Designing a minibinder against a DUF5615 domain-containing protein

The target is a DUF5615 domain-containing protein from Gammaproteobacteria.

Target sequence: MRWLLNESIPLTTIRELEAAGHDVLAIKEHSLGSRDEDVMALVHRERRVIVTFERDYGELVFRYRLPQPAGVVYLRFAPQTLQESAAHLLQLIASGAVLEGKFTTVDRTHIRQRPLA

Starting binder: QRPPLTAEEFEITFMAALLNFLEENGLPEMAPALSPEEIARLEREFRAFLRARGYQRPSAAEVREFFARALGIA

Computed backbone of the complex, before any changes:
């Protein structure tokens, strides 16, 4: 699966997703210029799922008439270890939940999804 | 037009920022032997890190609480 991880996602999570065979584009490892519009165009063109702990970053998909990402995953729990975000993402993937076309909210006990469009 | 962050959303953002700060500075998630002076220095550096990323300053008590959770001290 192809991902975009914003700056809120730790390096450990990048490495674990890559080790699991995923294509990861991480903002903190890339000099992308930081403009939201450029990121949204890139995730649309490359069919990437966005992952973030930051509500406002995840909600970029609703703010503008911009091309849509493949999906959004909003991690809505306060992480206590570096490993938690990777564990929750890998569990979400293993669950068989369809992320494409969805805004997926993940907390410690539940997954909630709504359509992007 | 976005509503302000709730207390929960703010905490999520700050805990994620704290863990990234520790990771990027080569600090263990569990640092059982940190001196009070080392903790005070890390609190100052974390506040500078948050300011550089545009976050509002947390109180000293909030930073200490977050360090305790992230470092496994509590």
């Amino acid at each position: 699966m192809r991902w975009l991880l914003n700056e809120s996602i730790p390096l450990t999570t990048i490495r674990e997703l890559e080790a699991a065979g995923h294509d990861v584009l991480a903002i903190k490892e890339h000099s992308l210029g930081s403009r939201d519009e450029d990121v949204m165009a890139l995730v649309h063109r490359e069919r990437r799922v966005i992952v973030t702990f930051e509500r406002d970053y995840g909600e970029l998909v609703f703010r503008y008439r911009l091309p849509q990402p493949a999906g959004v995953v909003y991690l809505r729990f306060a992480p206590q270890t570096l490993q938690e975000s990777a564990a929750h993402l890998l569990q979400l993937i293993a669950s068989g939940a369809v992320l494409e076309g969805k805004f997926t909210t993940v907390d410690r006990t539940h997954i909630r999804q709504r359509p992007l469009a | 037009q976005r509503p302000p962050l709730t207390a929960e959303e703010f905490e999520i953002t700050f805990m994620a920022a704290l863990l990234n700060f520790l990771e990027e500075n080569g600090l263990p998630e569990m640092a059982p032997a940190l001196s009070p002076e080392e903790i005070a220095r890390l609190e100052r550096e974390f506040r500078a890190f948050l300011r550089a990323r545009g976050y509002q300053r947390p109180s000293a008590a909030e930073v200490r609480e977050f360090f305790a959770r992230a470092l496994g001290i509590a």

Every structure and outcome here is a computer prediction, and none has been checked by experiment.

The first mutant is R2M, in a binder loop where the arginine forms a salt bridge with target D56 but sits near the like-charged target R63. It is predicted to perform on par with the starting design, which remains the incumbent. The methionine rests against target D56 and E59. Losing an attraction and a repulsion together may roughly cancel out.

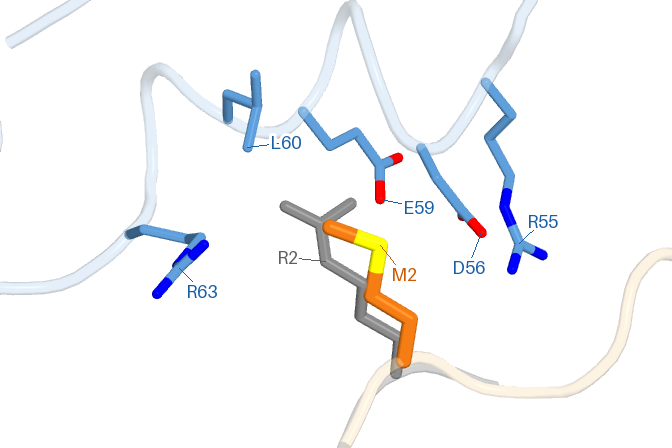
R2M near target D56, E59 and R63, with the old side chain in gray, the new one in orange and target residues in blue. In every panel, a dashed line is a polar contact in that particular model; the text follows the consensus of the predictions, so the two can differ.

M15L changes a methionine in the binder's first helix that lies against target A78 and P79. The mutant gains predicted affinity and becomes the incumbent. Leucine touches the same two residues, so the local contacts don't explain the gain. Farther away, binder R57 picks up a salt bridge to target D36, and binder N20 trades its hydrogen bond to target K28 for one to the backbone of target E7.

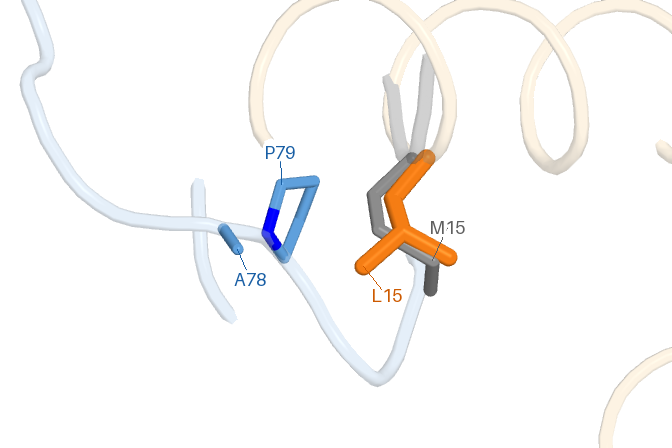
M15L beside target A78 and P79.

Next, R2V replaces the arginine paired with target D56, while L19G removes a first-helix side chain that meets target P79, T81 and L82. This mutant is predicted to be a far worse binder than the incumbent, and it has no reliable placement on the target. Glycine gives up hydrophobic contact and tends to destabilize helices, making L19G the likelier cause, though neither change is tested alone.

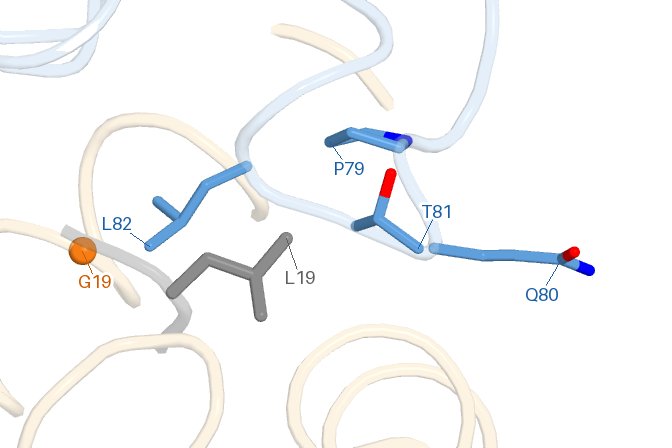
L19G laid onto the earlier design's pose, with target P79, Q80, T81 and L82.

A31I and A60K change two binder alanines: one in the second helix with no steady target contact, and one in the fourth that grazes target E7. The pair is predicted to perform better than the incumbent, and both changes carry forward. Binder I31 reaches target L82, while binder K60 only brushes target K28. The new hydrophobic contact is a plausible reason, but the two contributions can't be separated.

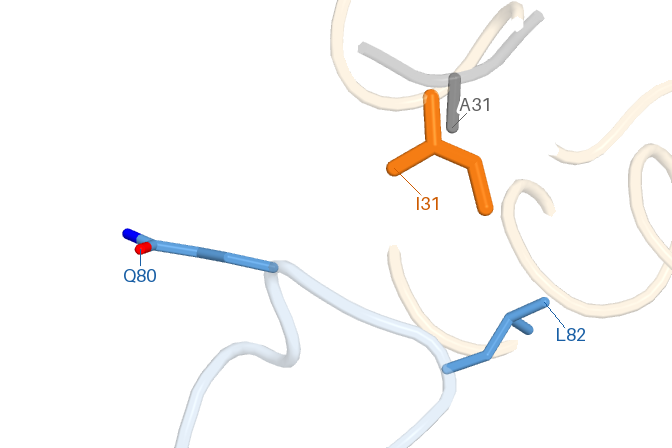
A31I near target Q80 and L82.

T6W changes a binder loop residue that skims target R55 and R76, and A16F changes a first-helix alanine that sits against target F53. The mutant loses a great deal of predicted affinity. No dependable pose emerges. Phenylalanine may be too large for the space at position 16, although the tryptophan could also interfere.

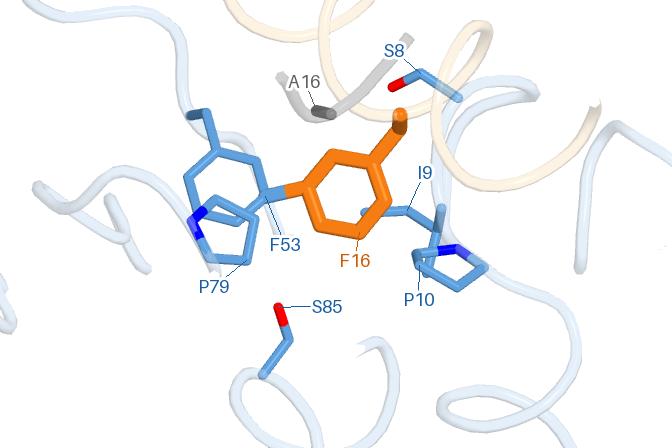
A16F among target S8, P10, F53 and P79.

P3Q replaces a binder loop proline whose backbone hydrogen-bonds to target R55. With it comes N20W, replacing a first-helix asparagine that hydrogen-bonds to target K28 and the backbone of target S8. The result is modelled as a far worse binder than the incumbent, and its position on the target is uncertain. A bulky indole probably can't reproduce asparagine's compact pair of bonds, but P3Q may share the blame.

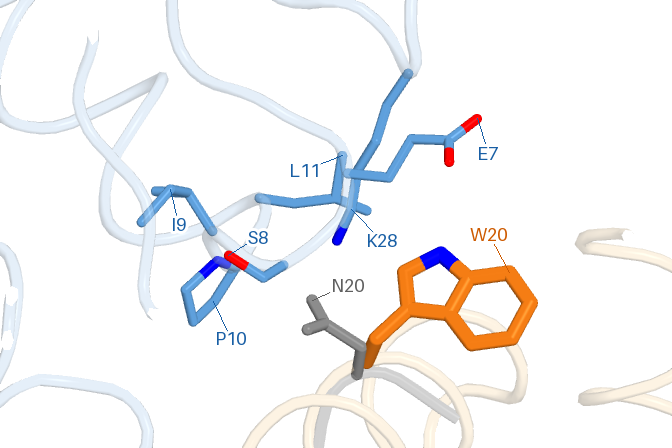
N20W laid onto the earlier design's pose, near target E7, S8 and K28.

F10A trims a first-helix residue with no steady target contact, and L15M restores methionine where leucine touches target A78 and P79. Together they are predicted to outperform the incumbent, and this mutant takes its place. Binder A10 still has no lasting contact, while binder M15 now reaches target Q80 as well. Binder R2 gains a salt bridge to target D36, and binder P3, P4 and L5 let go of target R55. Since leucine was favored earlier, the gain could come from F10A or from methionine suiting the altered background.

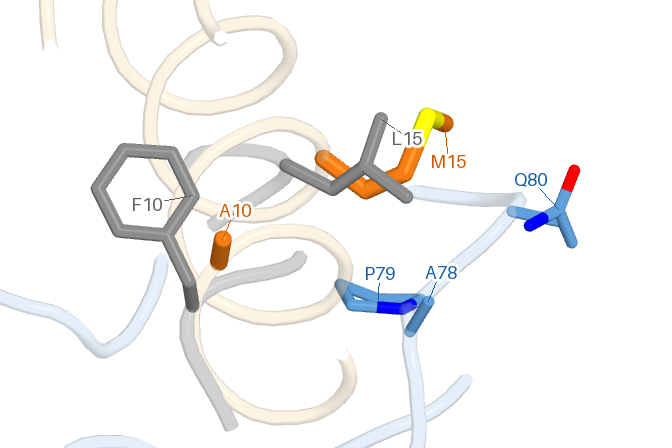
L15M and F10A, with target A78, P79 and Q80.

I12W changes a first-helix isoleucine nestled against target F53, R76 and F77, and I31T changes the one touching target L82. Computed affinity falls sharply, and the complex can't be modelled with confidence. Tryptophan may crowd its neighbors while the smaller, polar threonine weakens a hydrophobic contact; either could contribute.

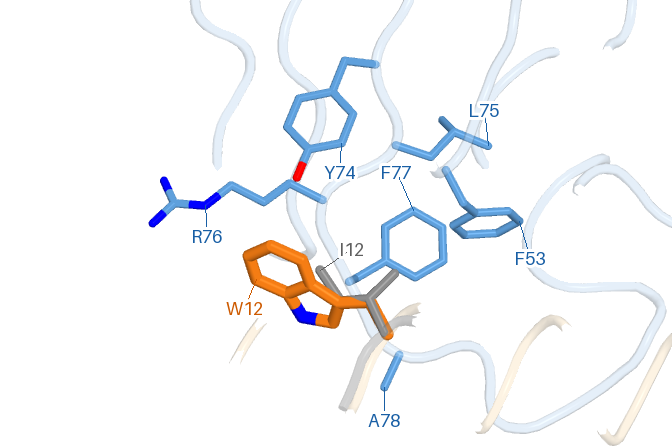
I12W among target F53, R76, F77 and A78.

I12Y and A16L alter two binder residues a helical turn apart. Both touch target F53, with the isoleucine also meeting target R76 and F77, and the alanine target P79. The mutant is expected to be a far worse binder than the incumbent. The tyrosine exchanges target F53 for A78, while the leucine keeps the alanine's partners and adds target P10. Extra bulk seems to fit poorly around target F53, even when it makes new contacts.

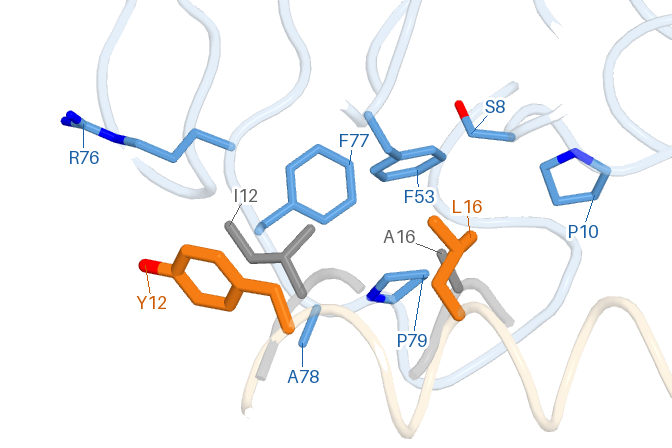
I12Y and A16L with target P10, F53, R76, F77 and P79.

I12Y appears again, now with M15Y. The binder's isoleucine contacts target F53, R76 and F77, and its methionine lies along target A78, P79 and Q80. In the prediction, this pair performs far worse than the incumbent. Binder Y12 again trades target F53 for A78, and binder Y15 misses target Q80. Every mutant with an aromatic ring at position 12 has fared badly, which suggests a need for something more compact, though each carries a second change.

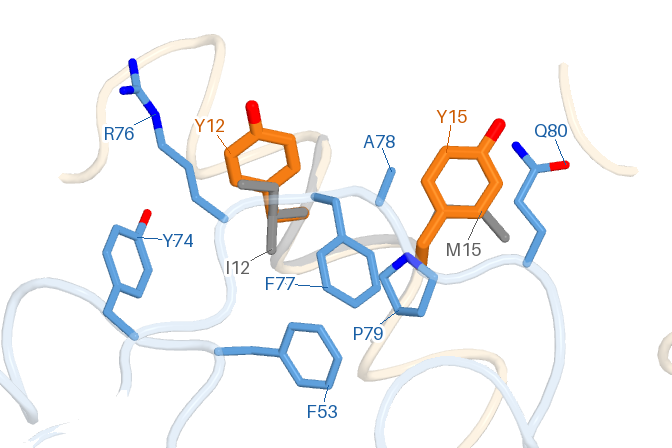
I12Y and M15Y with target F53, R76, A78, P79 and Q80.

R2Q and R57F remove two binder loop arginines, the first salt-bridged to target D36 and D56, the second to target E54 and D56. The mutant loses much of its predicted affinity. The glutamine still touches target D56, but the phenylalanine finds no steady partner, and those salt bridges are gone. This acidic patch probably needs positive charge opposite it. R2M was tolerated in an earlier background, so losing binder R57, or both arginines at once, may be what matters.

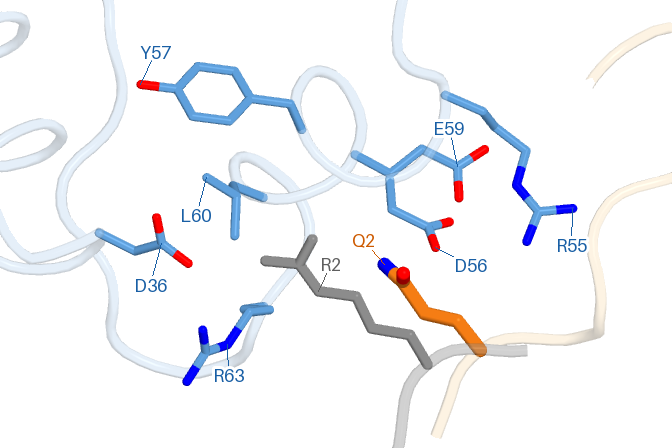
R2Q near target D36, D56 and R63.

E9H changes a first-helix glutamate that lies against target R55 and forms a salt bridge with it. The mutant is predicted to be a worse binder than the incumbent. Histidine keeps the contact and makes a hydrogen bond to the same arginine. Being mostly neutral, it likely can't replace the attraction between opposite charges.

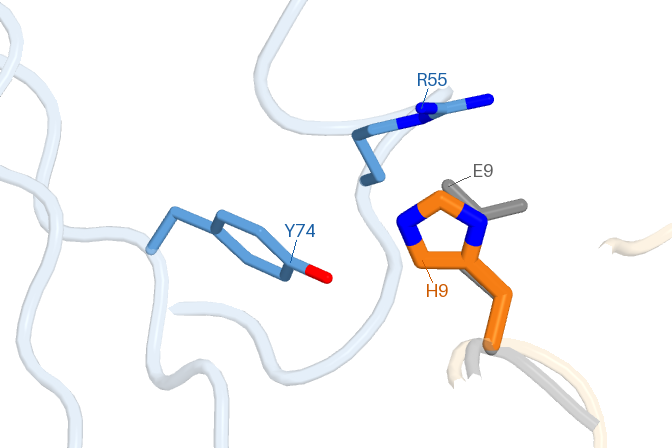
E9H beside target R55 and Y74.

E23Y replaces a first-helix glutamate that touches target P10, L11 and L82 and hydrogen-bonds to the backbone of target L11 and T12, as well as to the T12 side chain. It is computed to perform far worse than the incumbent. Tyrosine contacts target L11, T12 and L82 and bonds to target R15, but the original hydrogen bonds vanish, along with those of binder N20. A carboxylate can accept several hydrogen bonds at once, an arrangement that tyrosine apparently can't match.

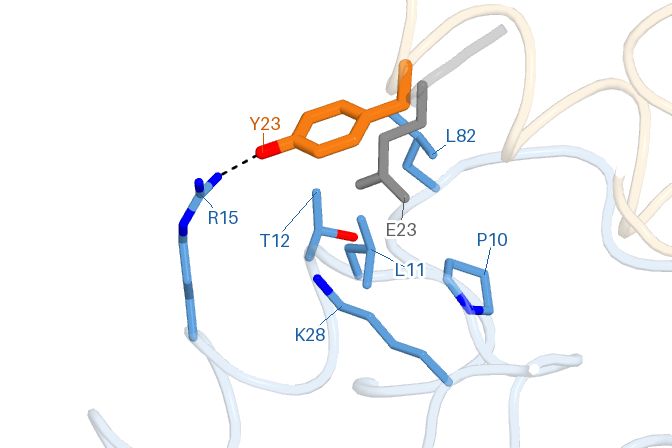
E23Y among target P10, L11, T12, R15 and L82.

A16E changes the binder alanine facing target F53 and P79, and R57E reverses the charge paired with target E54 and D56. Predicted affinity drops steeply, leaving no trustworthy pose to inspect. Both changes look unfavorable: one would put a charge against a hydrophobic surface, and the other would bring an acid close to other acids.

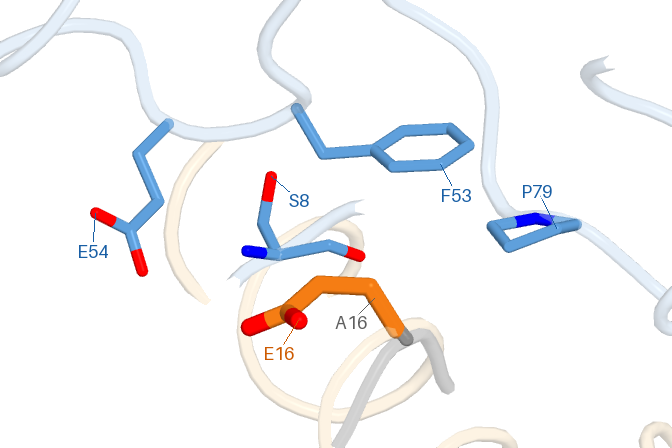
A16E near target S8, F53, E54 and P79.

E24R reverses a first-helix charge that pairs with target K28, and K60S shortens a binder lysine lightly touching target E7. The mutant is modelled as a worse binder than the incumbent. The arginine settles against target L11, and the serine hydrogen-bonds to target E7. These contacts may not make up for the lost salt bridge, though the two changes aren't tested separately.

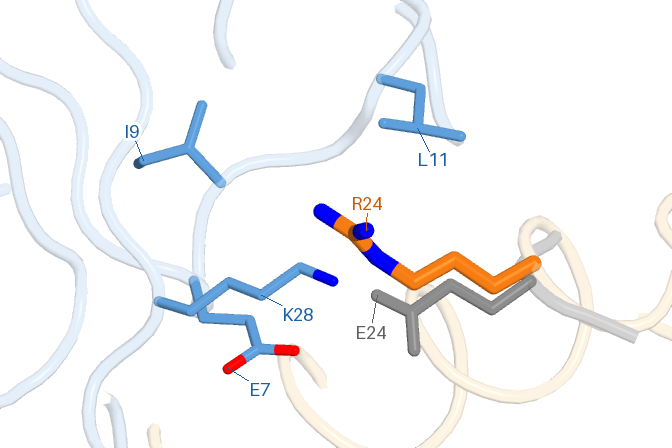
E24R near target E7, L11 and K28.

A16V modestly enlarges the binder alanine against target F53 and P79. It is predicted to perform on par with the incumbent, so alanine stays. Valine keeps both contacts and adds target S8. There seems to be room for a small branched side chain, but no clear reward for filling it.

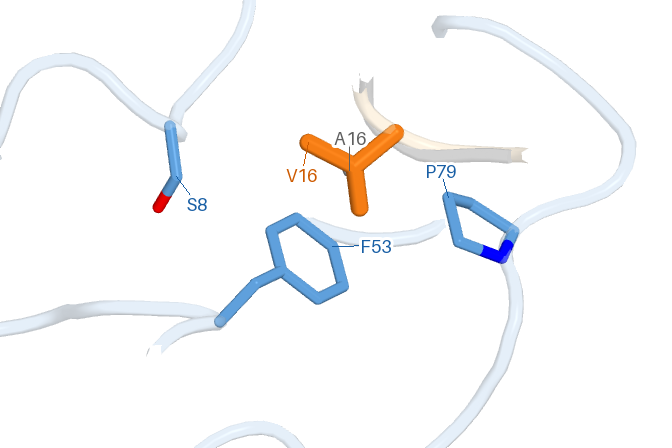
A16V with target S8, F53 and P79.

P3R changes a binder loop proline that has no steady target contact in the incumbent. The mutant keeps about the same predicted affinity and is not carried forward. The new arginine forms a salt bridge with target E59 but lies near the positive target R55 and R63, and binder R2 loses its bridge to target D56. The gains and losses plausibly balance.

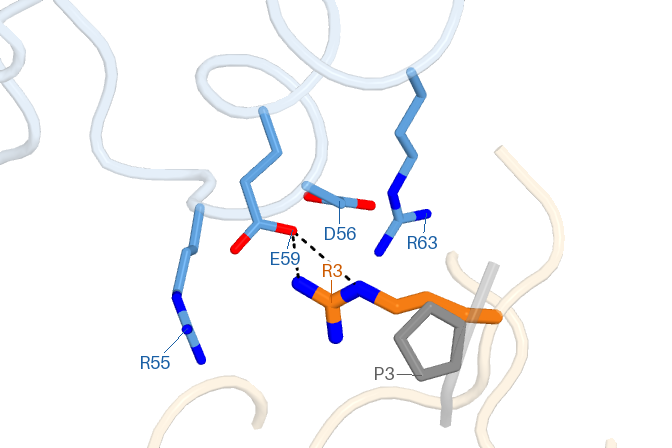
P3R near target R55, D56, E59 and R63.

The best design overall carries F10A, A31I and A60K, with position 15 back at its original methionine. It is predicted to bind far better than the start, and its interface is modelled with confidence.

Final binder: QRPPLTAEEAEITFMAALLNFLEENGLPEMIPALSPEEIARLEREFRAFLRARGYQRPSKAEVREFFARALGIA

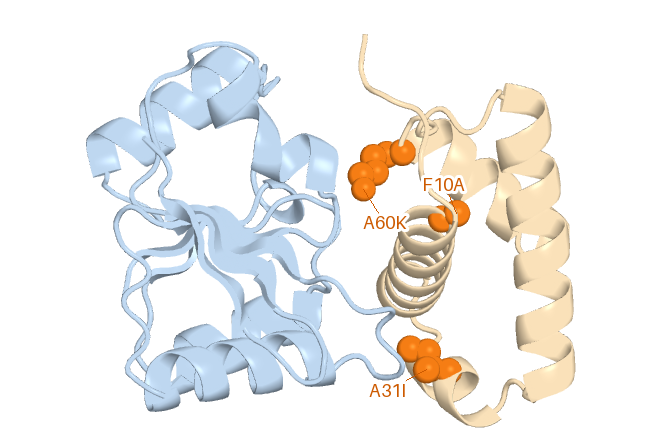
The whole final complex, with the target in pale blue, the binder in pale orange and the side chains that differ from the start as orange spheres.

Against this target, the predictions favor a first helix with closely fitted nonpolar side chains facing target F53 and the loop from R76 to L82. On the binder, that means isoleucine at 12, methionine or leucine at 15, alanine or valine at 16, and leucine at 19. Isoleucine at 31 extends this surface to target L82, although its apparent benefit, like those of alanine at 10 and lysine at 60, is seen only in combination.

Around that center, the predictions favor well-matched polar groups. Binder E23 bonds to target L11 and T12, and binder N20 to target S8 and K28. Binder glutamates at 8, 9 and 24 pair with target R76, R55 and K28 respectively, while binder arginines at 2 and 57 face the acidic target D36, E54 and D56.

The clearest warnings come from single changes, which argue for keeping the carboxylates at binder positions 9 and, above all, 23. With less certainty, the paired changes argue against aromatic rings at 12, large or charged side chains at 16, glycine at 19, bulk at 20, reversing the charge at 24 or 57, and removing both loop arginines together.